# Nanobody design against a GntR family regulator

The target is a bacterial GntR family transcriptional regulator.

Target sequence: MAKQKKFMQIYEAMKEDILNGQIQYGEQITYEHDLVQLYQSSRATVRKALDLLALAGMIQKIHGTGSLVISQEVTEFPFSALVRFHEM

Starting nanobody, numbered sequentially: QVQLQESGGGLVQPGGSLRLSCAASGLSDNNYHMSWYRQAPGKERELVATTTPTGRTTQYADSVKGRFTISRDNAKNTVSLQMNSLKPEDTAVYYCNLAELRGGRLVQYWGQGTQVTVSS

Predicted starting complex, target first:
């Protein structure tokens, strides 16, 4: 199996948290700074993971507030859209 | 009150193995990321391995990939770190960490640490 990029690993972990109810609808996700510290990753890497969650319809980024969970279900076929996005 | 107790540290020769364990008490649920961090003398604390509340998704520092395995047992409220092919650079105090990733802020709990020394 090919080595998974760090932003994808963060994305999968947070997606699991949302899908399984560890972070519920209407709750705010931990701030980017704290995620950078927690995963010992760059801000760009964390932001890319959050962008993927937003693309999947699971969170909404709100300037000055952070990211809110807006769906605890994956919007249909987000993997397909994600793959095409990264292949550009 | 959440309390964490690490065990399993010690002195081991290069190439050897150790298994660290962390028992958590005072938990009301399993809704915590569980991690191992380490800090060598004169260095900053670094993440070694982390796993999601279900244990299904894991991440490792590049320096330990393929050698260390994190696992958790939610029935026993424990997280473990199997460390194989140990090297002198793995020498550090290892800390158990629980983190809550909801509510916008990071809430963390830390153990007291257990010393791992890799030397001949």
């Amino acid at each position: 199996m090919a080595k998974q990029k760090k932003f994808m690993q963060i994305y999968e972990a947070m997606k699991e948290d949302i899908l399984n109810g560890q972070i519920q609808y209407g709750e705010q996700i931990t701030y980017e700074h704290d995620l950078v510290q927690l995963y010992q990753s760059s801000r760009a890497t964390v932001r890319k993971a959050l962008d993927l969650l937003a693309l999947a319809g699971m969170i909404q980024k709100i300037h000055g507030t952070g990211s809110l969970v807006i769906s605890q279900e994956v919007t249909e076929f987000p993997f397909s859209a994600l793959v095409r996005f990264h292949e550009m | 009150q959440v309390q964490l107790q690490e065990s399993g540290g010690g002195l081991v020769q290069p190439g050897g193995s150790l298994r660290l364990s962390c028992a958590a008490s005072g938990l009301s649920d399993n809704n915590y990321h569980m991690s191992w961090y380490r800090q060598a003398p004169g260095k900053e604390r670094e993440l070694v391995a982390t796993t999601t509340p279900t244990g299904r998704t894991t991440q490792y520092a590049d320096s330990v990939k393929g050698r260390f395995t994190i696992s958790r047992d939610n029935a026993k409220n424990t997280v473990s770190l199997q460390m194989n092919s140990l090297k002198p650079e793995d020498t550090a105090v290892y800390y158990c960490n629980l983190a809550e990733l909801r509510g916008g802020r990071l809430v963390q709990y830390w153990g007291q640490g257990t010393q791992v020394t890799v030397s001949s």

All structures and binding outcomes here are computed predictions, not measurements.

## Step 1

Q: Binder Arg56 grazes target Glu16 and Asn20, while binder Leu101 rests against target Leu38. Do R56L and L101S push predicted affinity up or down?

A: Down. No reliable pose emerges, and neither change can be blamed alone. The starting design remains the current lead; changes carry forward only when the lead is replaced.

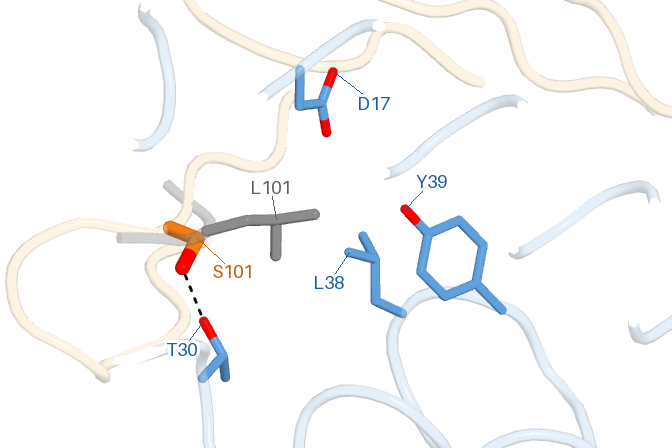
L101S near target Asp17, Thr30, Leu38 and Tyr39, with the old side chain gray, the new one orange and target residues blue. Here and below, any dashes link polar atoms that lie close in one sampled model; the text counts only contacts that most of the models share.

## Step 2

Q: Binder Thr52 and Thr57 both touch target Ala13 and hydrogen-bond to Glu16. What is the net effect of T52W with T57M on predicted binding?

A: Essentially none, so the lead stays. The pose shifts: Trp52 meets target Gln9, Ile10, Ala13 and Tyr39, and Met57 meets Lys6 and Gln9. The new packing may offset the lost hydrogen bonds.

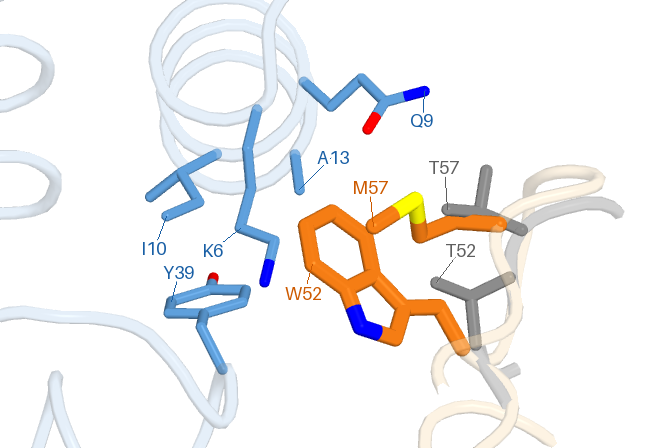
T52W and T57M near target Lys6, Gln9, Ile10, Ala13 and Tyr39, with the old binder overlaid on the new pose.

## Step 3

Q: T57Q alone replaces one of those threonines bonded to target Glu16. Is that a predicted gain, a loss or neutral?

A: A loss, with no dependable pose. Glutamine can also donate hydrogen bonds, but may be too long to reproduce threonine's fit.

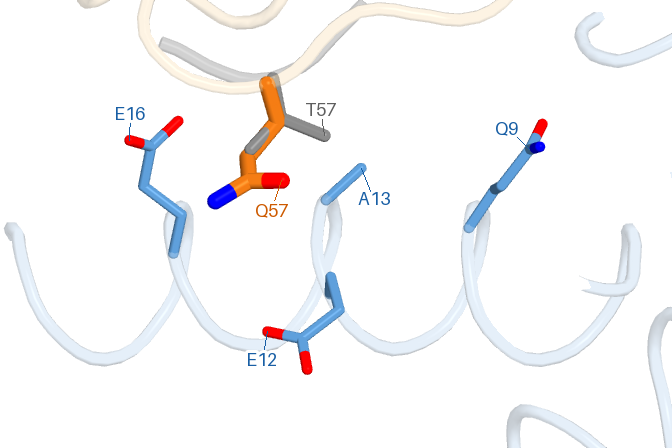
T57Q near target Gln9, Glu12, Ala13 and Glu16.

## Step 4

Q: Binder Gln59 lies against target Gln9 and Tyr39. How is Q59V expected to change binding?

A: It boosts predicted binding, and this variant becomes the current lead. Val59 keeps both neighbors and adds target Lys6, while binder Tyr60 and Lys65 gain hydrogen bonds to target Gln9 and Gln4. A compact nonpolar group probably nestles better beside the tyrosine ring.

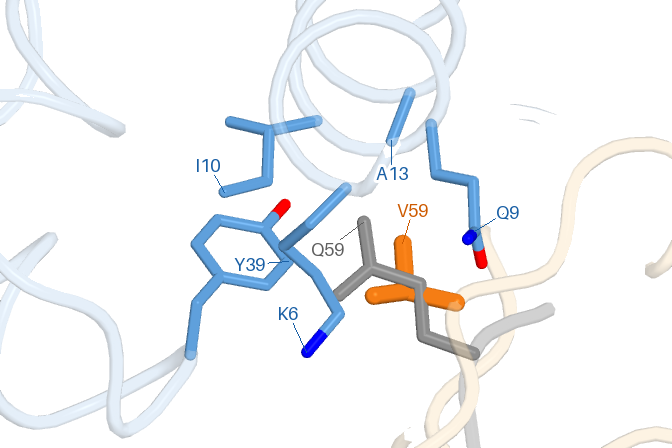
Q59V near target Lys6, Gln9 and Tyr39.

## Step 5

Q: Binder Asn31 touches target Gln22, and binder Glu100 has no lasting contact. With N31L and E100Q, is modelled binding stronger or weaker?

A: Weaker. Both new residues only brush Gln22, and binder Pro53 loses touch with it. Looser packing there may contribute.

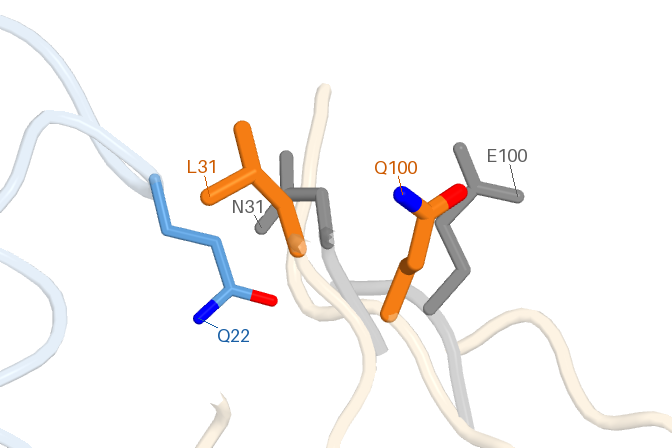
N31L and E100Q near target Gln22.

## Step 6

Q: Binder Leu101, in CDR3, sits against target Leu38. Would you expect L101Y to move affinity up or down?

A: Down, in the prediction. Tyr101 leaves Leu38, hydrogen-bonds to target Asp17 and touches Gln22 and Ile23. Binder Gly104 trades its backbone bond with target Gln28 for one with Thr30, so accommodating the ring may carry a cost in this version of the loop.

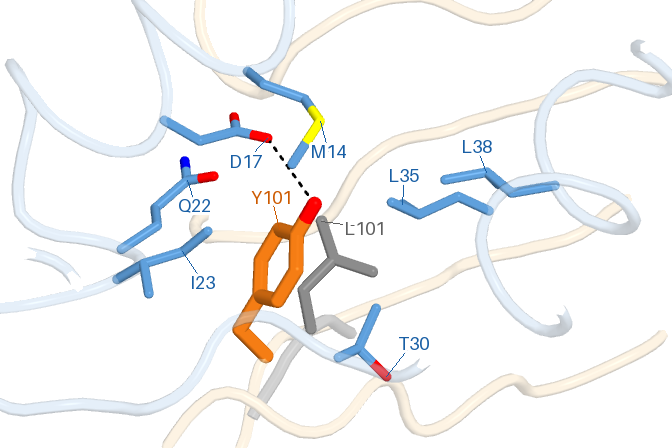
L101Y near target Asp17, Gln22, Ile23 and Leu38.

## Step 7

Q: N31L alone replaces the asparagine beside target Gln22. What is the net effect on computed binding?

A: A net loss. Leu31 still touches Gln22, so the contacts offer no clear explanation, though a polar partner may suit that amide better.

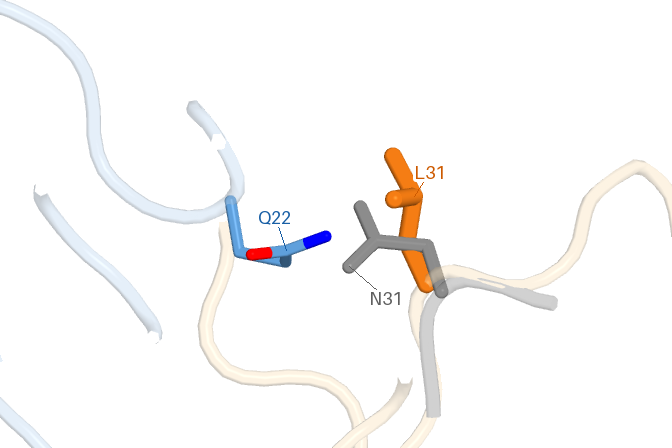
N31L beside target Gln22.

## Step 8

Q: Binder Gly104 makes backbone bonds with target Gln28 and Tyr31, and binder Leu106 touches target Asp34 and Leu38. Is G104P with L106G a predicted gain, a loss or neutral?

A: A gain, and both changes enter the current lead. Pro104 lies against Gln28 and Tyr31, while the backbones of Gly106 and Leu101 bond to target Thr30. Proline may steady the loop, but this step cannot separate the two changes.

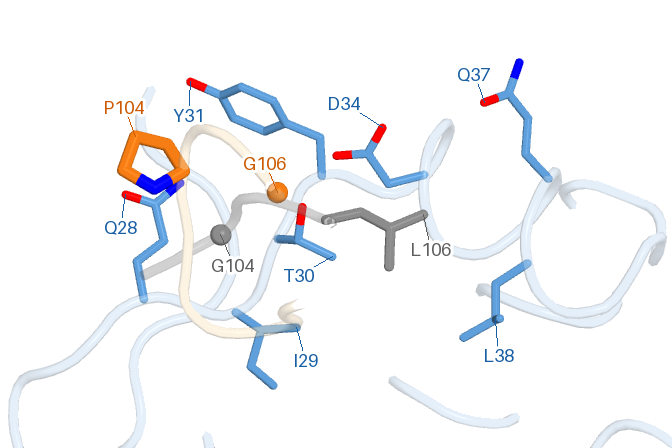
G104P and L106G near target Gln28, Thr30, Tyr31, Asp34 and Leu38.

## Step 9

Q: Binder Asn31 now hydrogen-bonds to the backbone of target Gln22, and binder Gly106 to target Thr30. How do N31L and G106L alter modelled binding?

A: They erode it. Leu106 keeps the Thr30 bond and adds one to target Asp34, but Leu31's side chain cannot hydrogen-bond. Given step 7, N31L is the likelier cause.

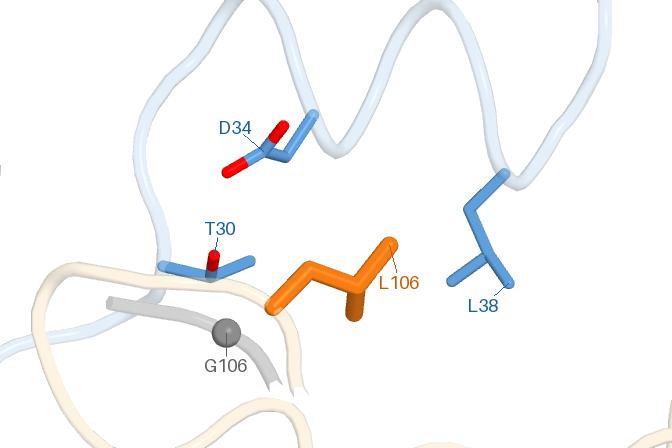
G106L near target Thr30, Asp34 and Leu38.

## Step 10

Q: Binder Pro53 touches target Gln22, and Gly106 bonds to target Thr30. Do P53L and G106P make predicted binding stronger or weaker?

A: Much weaker. Leu53 still meets Gln22, and Pro106 touches target Thr30, Asp34 and Leu38. Proline's missing backbone NH may explain the vanished Thr30 bond, and binder Leu101 also loses packing. Either change could be responsible.

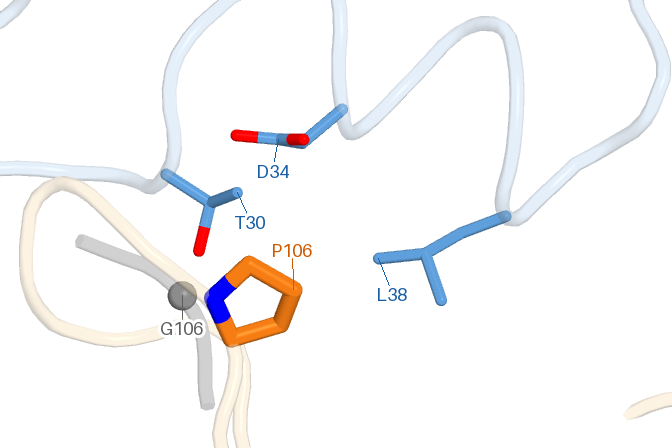
G106P near target Thr30, Asp34 and Leu38.

## Step 11

Q: Binder Leu101 now nestles against target Thr30, Leu35 and Leu38. Does L101F send computed affinity up or down?

A: Sharply down. Phe101 retains those neighbors and adds target Tyr39, so the contacts do not explain the drop. The ring may fit awkwardly in this spot.

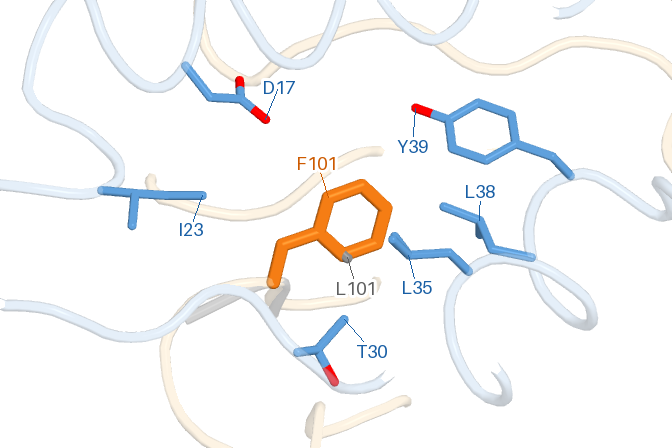
L101F near target Thr30, Leu35, Leu38 and Tyr39.

## Step 12

Q: Binder Thr52 bonds to target Glu16, and binder Gly103 pairs backbones with target Gln28. What net effect is predicted for T52Q with G103R?

A: A large loss, with no trustworthy pose. Both introduce longer side chains at close contacts, so either might cause crowding.

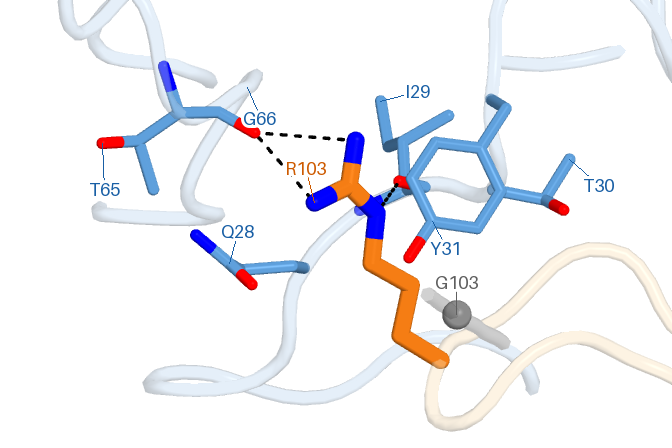
G103R near target Gln28, Ile29, Thr30 and Tyr31.

## Step 13

Q: Binder Asn31 bonds to target Gln22, while binder Gln108 skims target Gln37. Would you label N31L with Q108I a gain, a loss or neutral?

A: A predicted loss. Leu31 touches Gln22 without the hydrogen bond, and Ile108 finds no stable partner. This fits the earlier results for N31L, though Q108I may contribute.

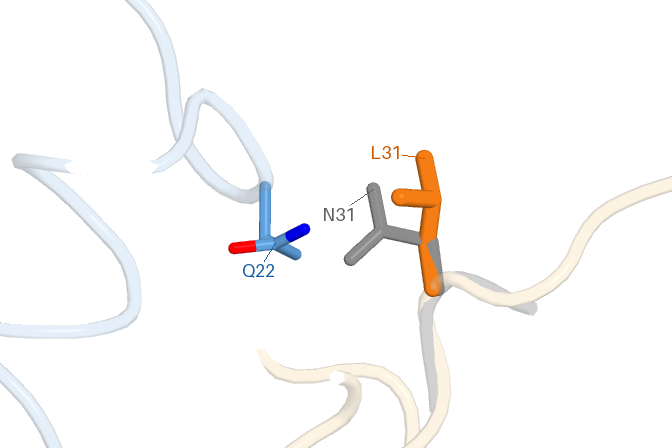
N31L next to target Gln22.

## Step 14

Q: Binder Thr50 rests on target Tyr39, and binder Thr57 bonds to target Glu16 through side chain and backbone. What do T50Y and T57R do to predicted binding?

A: They erode it severely, leaving no credible pose. Arginine could in principle pair with Glu16, but either bulky replacement may overfill the space.

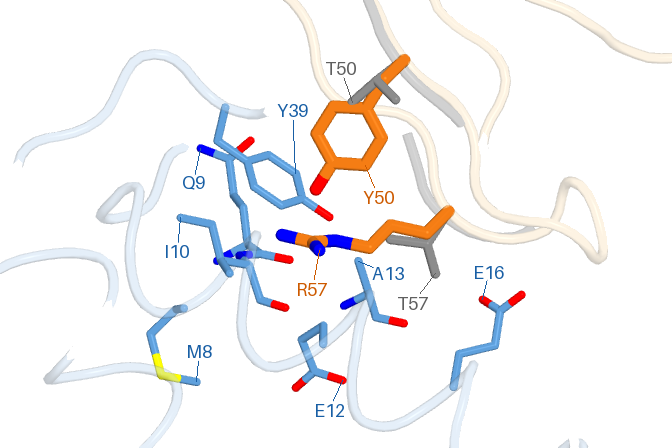
T50Y and T57R near target Glu12, Ala13, Glu16 and Tyr39, with the variant overlaid on the earlier pose.

## Step 15

Q: Binder Leu101 touches target Thr30, Leu35 and Leu38, and Gly106 bonds to Thr30. With L101Y and G106L, is expected binding stronger or weaker?

A: Much stronger in the model, making this the current lead. Tyr101 hydrogen-bonds to target Asp17, as phenylalanine's ring cannot, and touches Gln22, Ile23 and Thr30. Leu106 covers Leu38, which position 101 has left, and bonds through its backbone to target Asp34. This design differs from the step 6 variant only by Pro104, suggesting that proline shapes the loop to suit tyrosine.

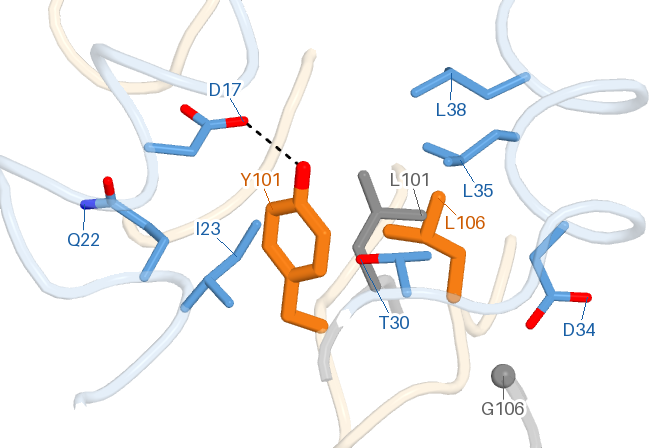
L101Y and G106L near target Asp17, Gln22, Ile23, Thr30, Asp34 and Leu38.

## Step 16

Q: Binder Pro53 touches target Gln22, and Pro104 lies against target Gln28 and Tyr31. Do P53N and P104N push predicted affinity up or down?

A: Far down. Asn53 only grazes the target, and Asn104 keeps Gln28 but loses Tyr31. Lost packing and greater flexibility at either site may be responsible.

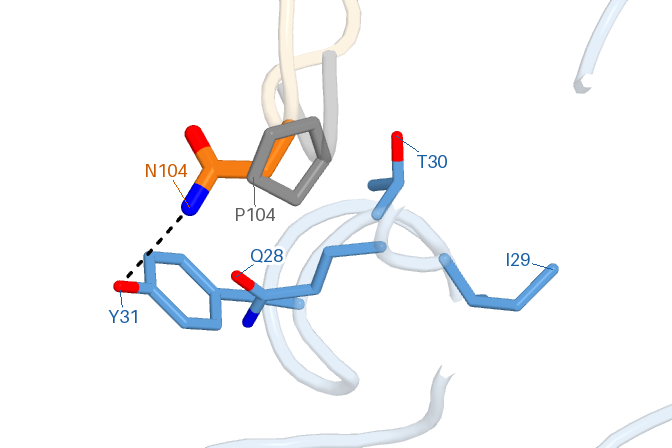
P104N near target Gln28, Ile29, Thr30 and Tyr31.

## Step 17

Q: Binder Pro104 and Arg105 both touch target Tyr31, and Arg105 forms a salt bridge with target Asp34. What is the net effect of P104S with R105H on modelled binding?

A: A heavy loss. Both replacements make only glancing contact, and the salt bridge disappears. Histidine is shorter and mostly uncharged, while serine may loosen the loop; their separate effects are unknown.

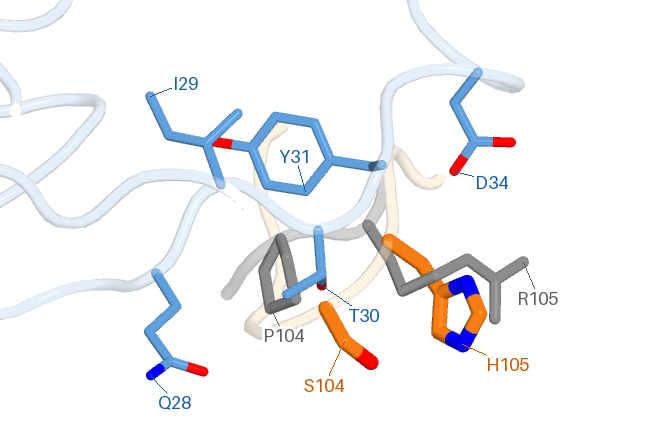
P104S and R105H near target Thr30, Tyr31 and Asp34.

## Step 18

Q: Binder Thr52 touches target Ala13 and hydrogen-bonds to Glu16. Is T52K a predicted gain, a loss or neutral?

A: A large loss, and no convincing pose is found. Despite its complementary charge, lysine probably fits poorly where the short threonine sat.

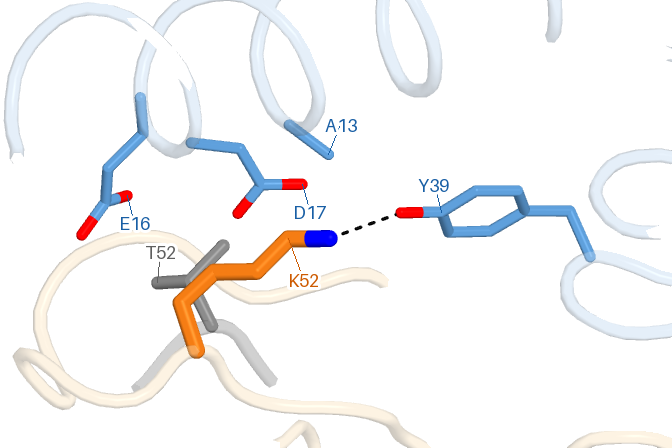
T52K near target Ala13, Glu16, Asp17 and Tyr39.

## What this target wants

The best design overall comes from step 15. It carries Q59V, L101Y and G104P, with Leu106 restored, and is predicted to bind far better than the start, through a confidently modelled interface.

Final sequence: QVQLQESGGGLVQPGGSLRLSCAASGLSDNNYHMSWYRQAPGKERELVATTTPTGRTTVYADSVKGRFTISRDNAKNTVSLQMNSLKPEDTAVYYCNLAEYRGPRLVQYWGQGTQVTVSS

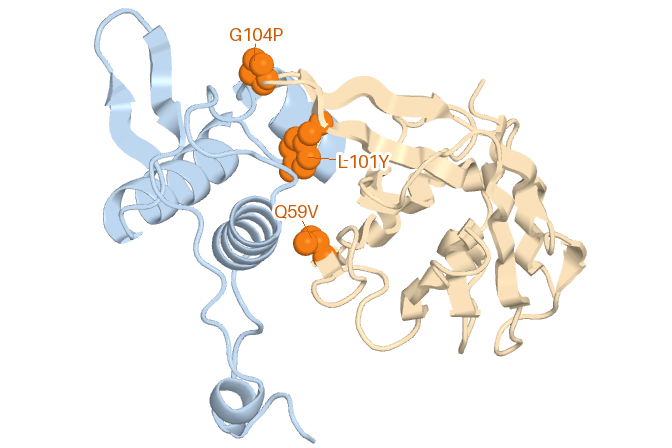
The final complex, with the target pale blue, the binder pale orange and side chains that differ from the start shown as orange spheres.

In CDR2, the predictions favor short hydroxyl side chains: binder Thr52, Thr54 and Thr57 all hydrogen-bond to target Glu16. Compact Thr50 and Val59, with framework Leu47, surround target Tyr39. In CDR1, polar Asn31 and His33 bond to target Gln22 and Asp17, respectively.

In CDR3, they favor a combination: Tyr101 reaching target Asp17, rigid Pro104 against Gln28 and Tyr31, positive Arg105 beside Asp34, and nonpolar Leu106 over Leu38.

They argue against leucine at binder position 31, phenylalanine at 101, and tyrosine at 101 with glycine at 104. Long polar or charged residues at 52 and 57 also fare poorly, even beside an acidic partner. Replacing Pro53 or Pro104 looks risky too, although those replacements were tested only alongside other changes.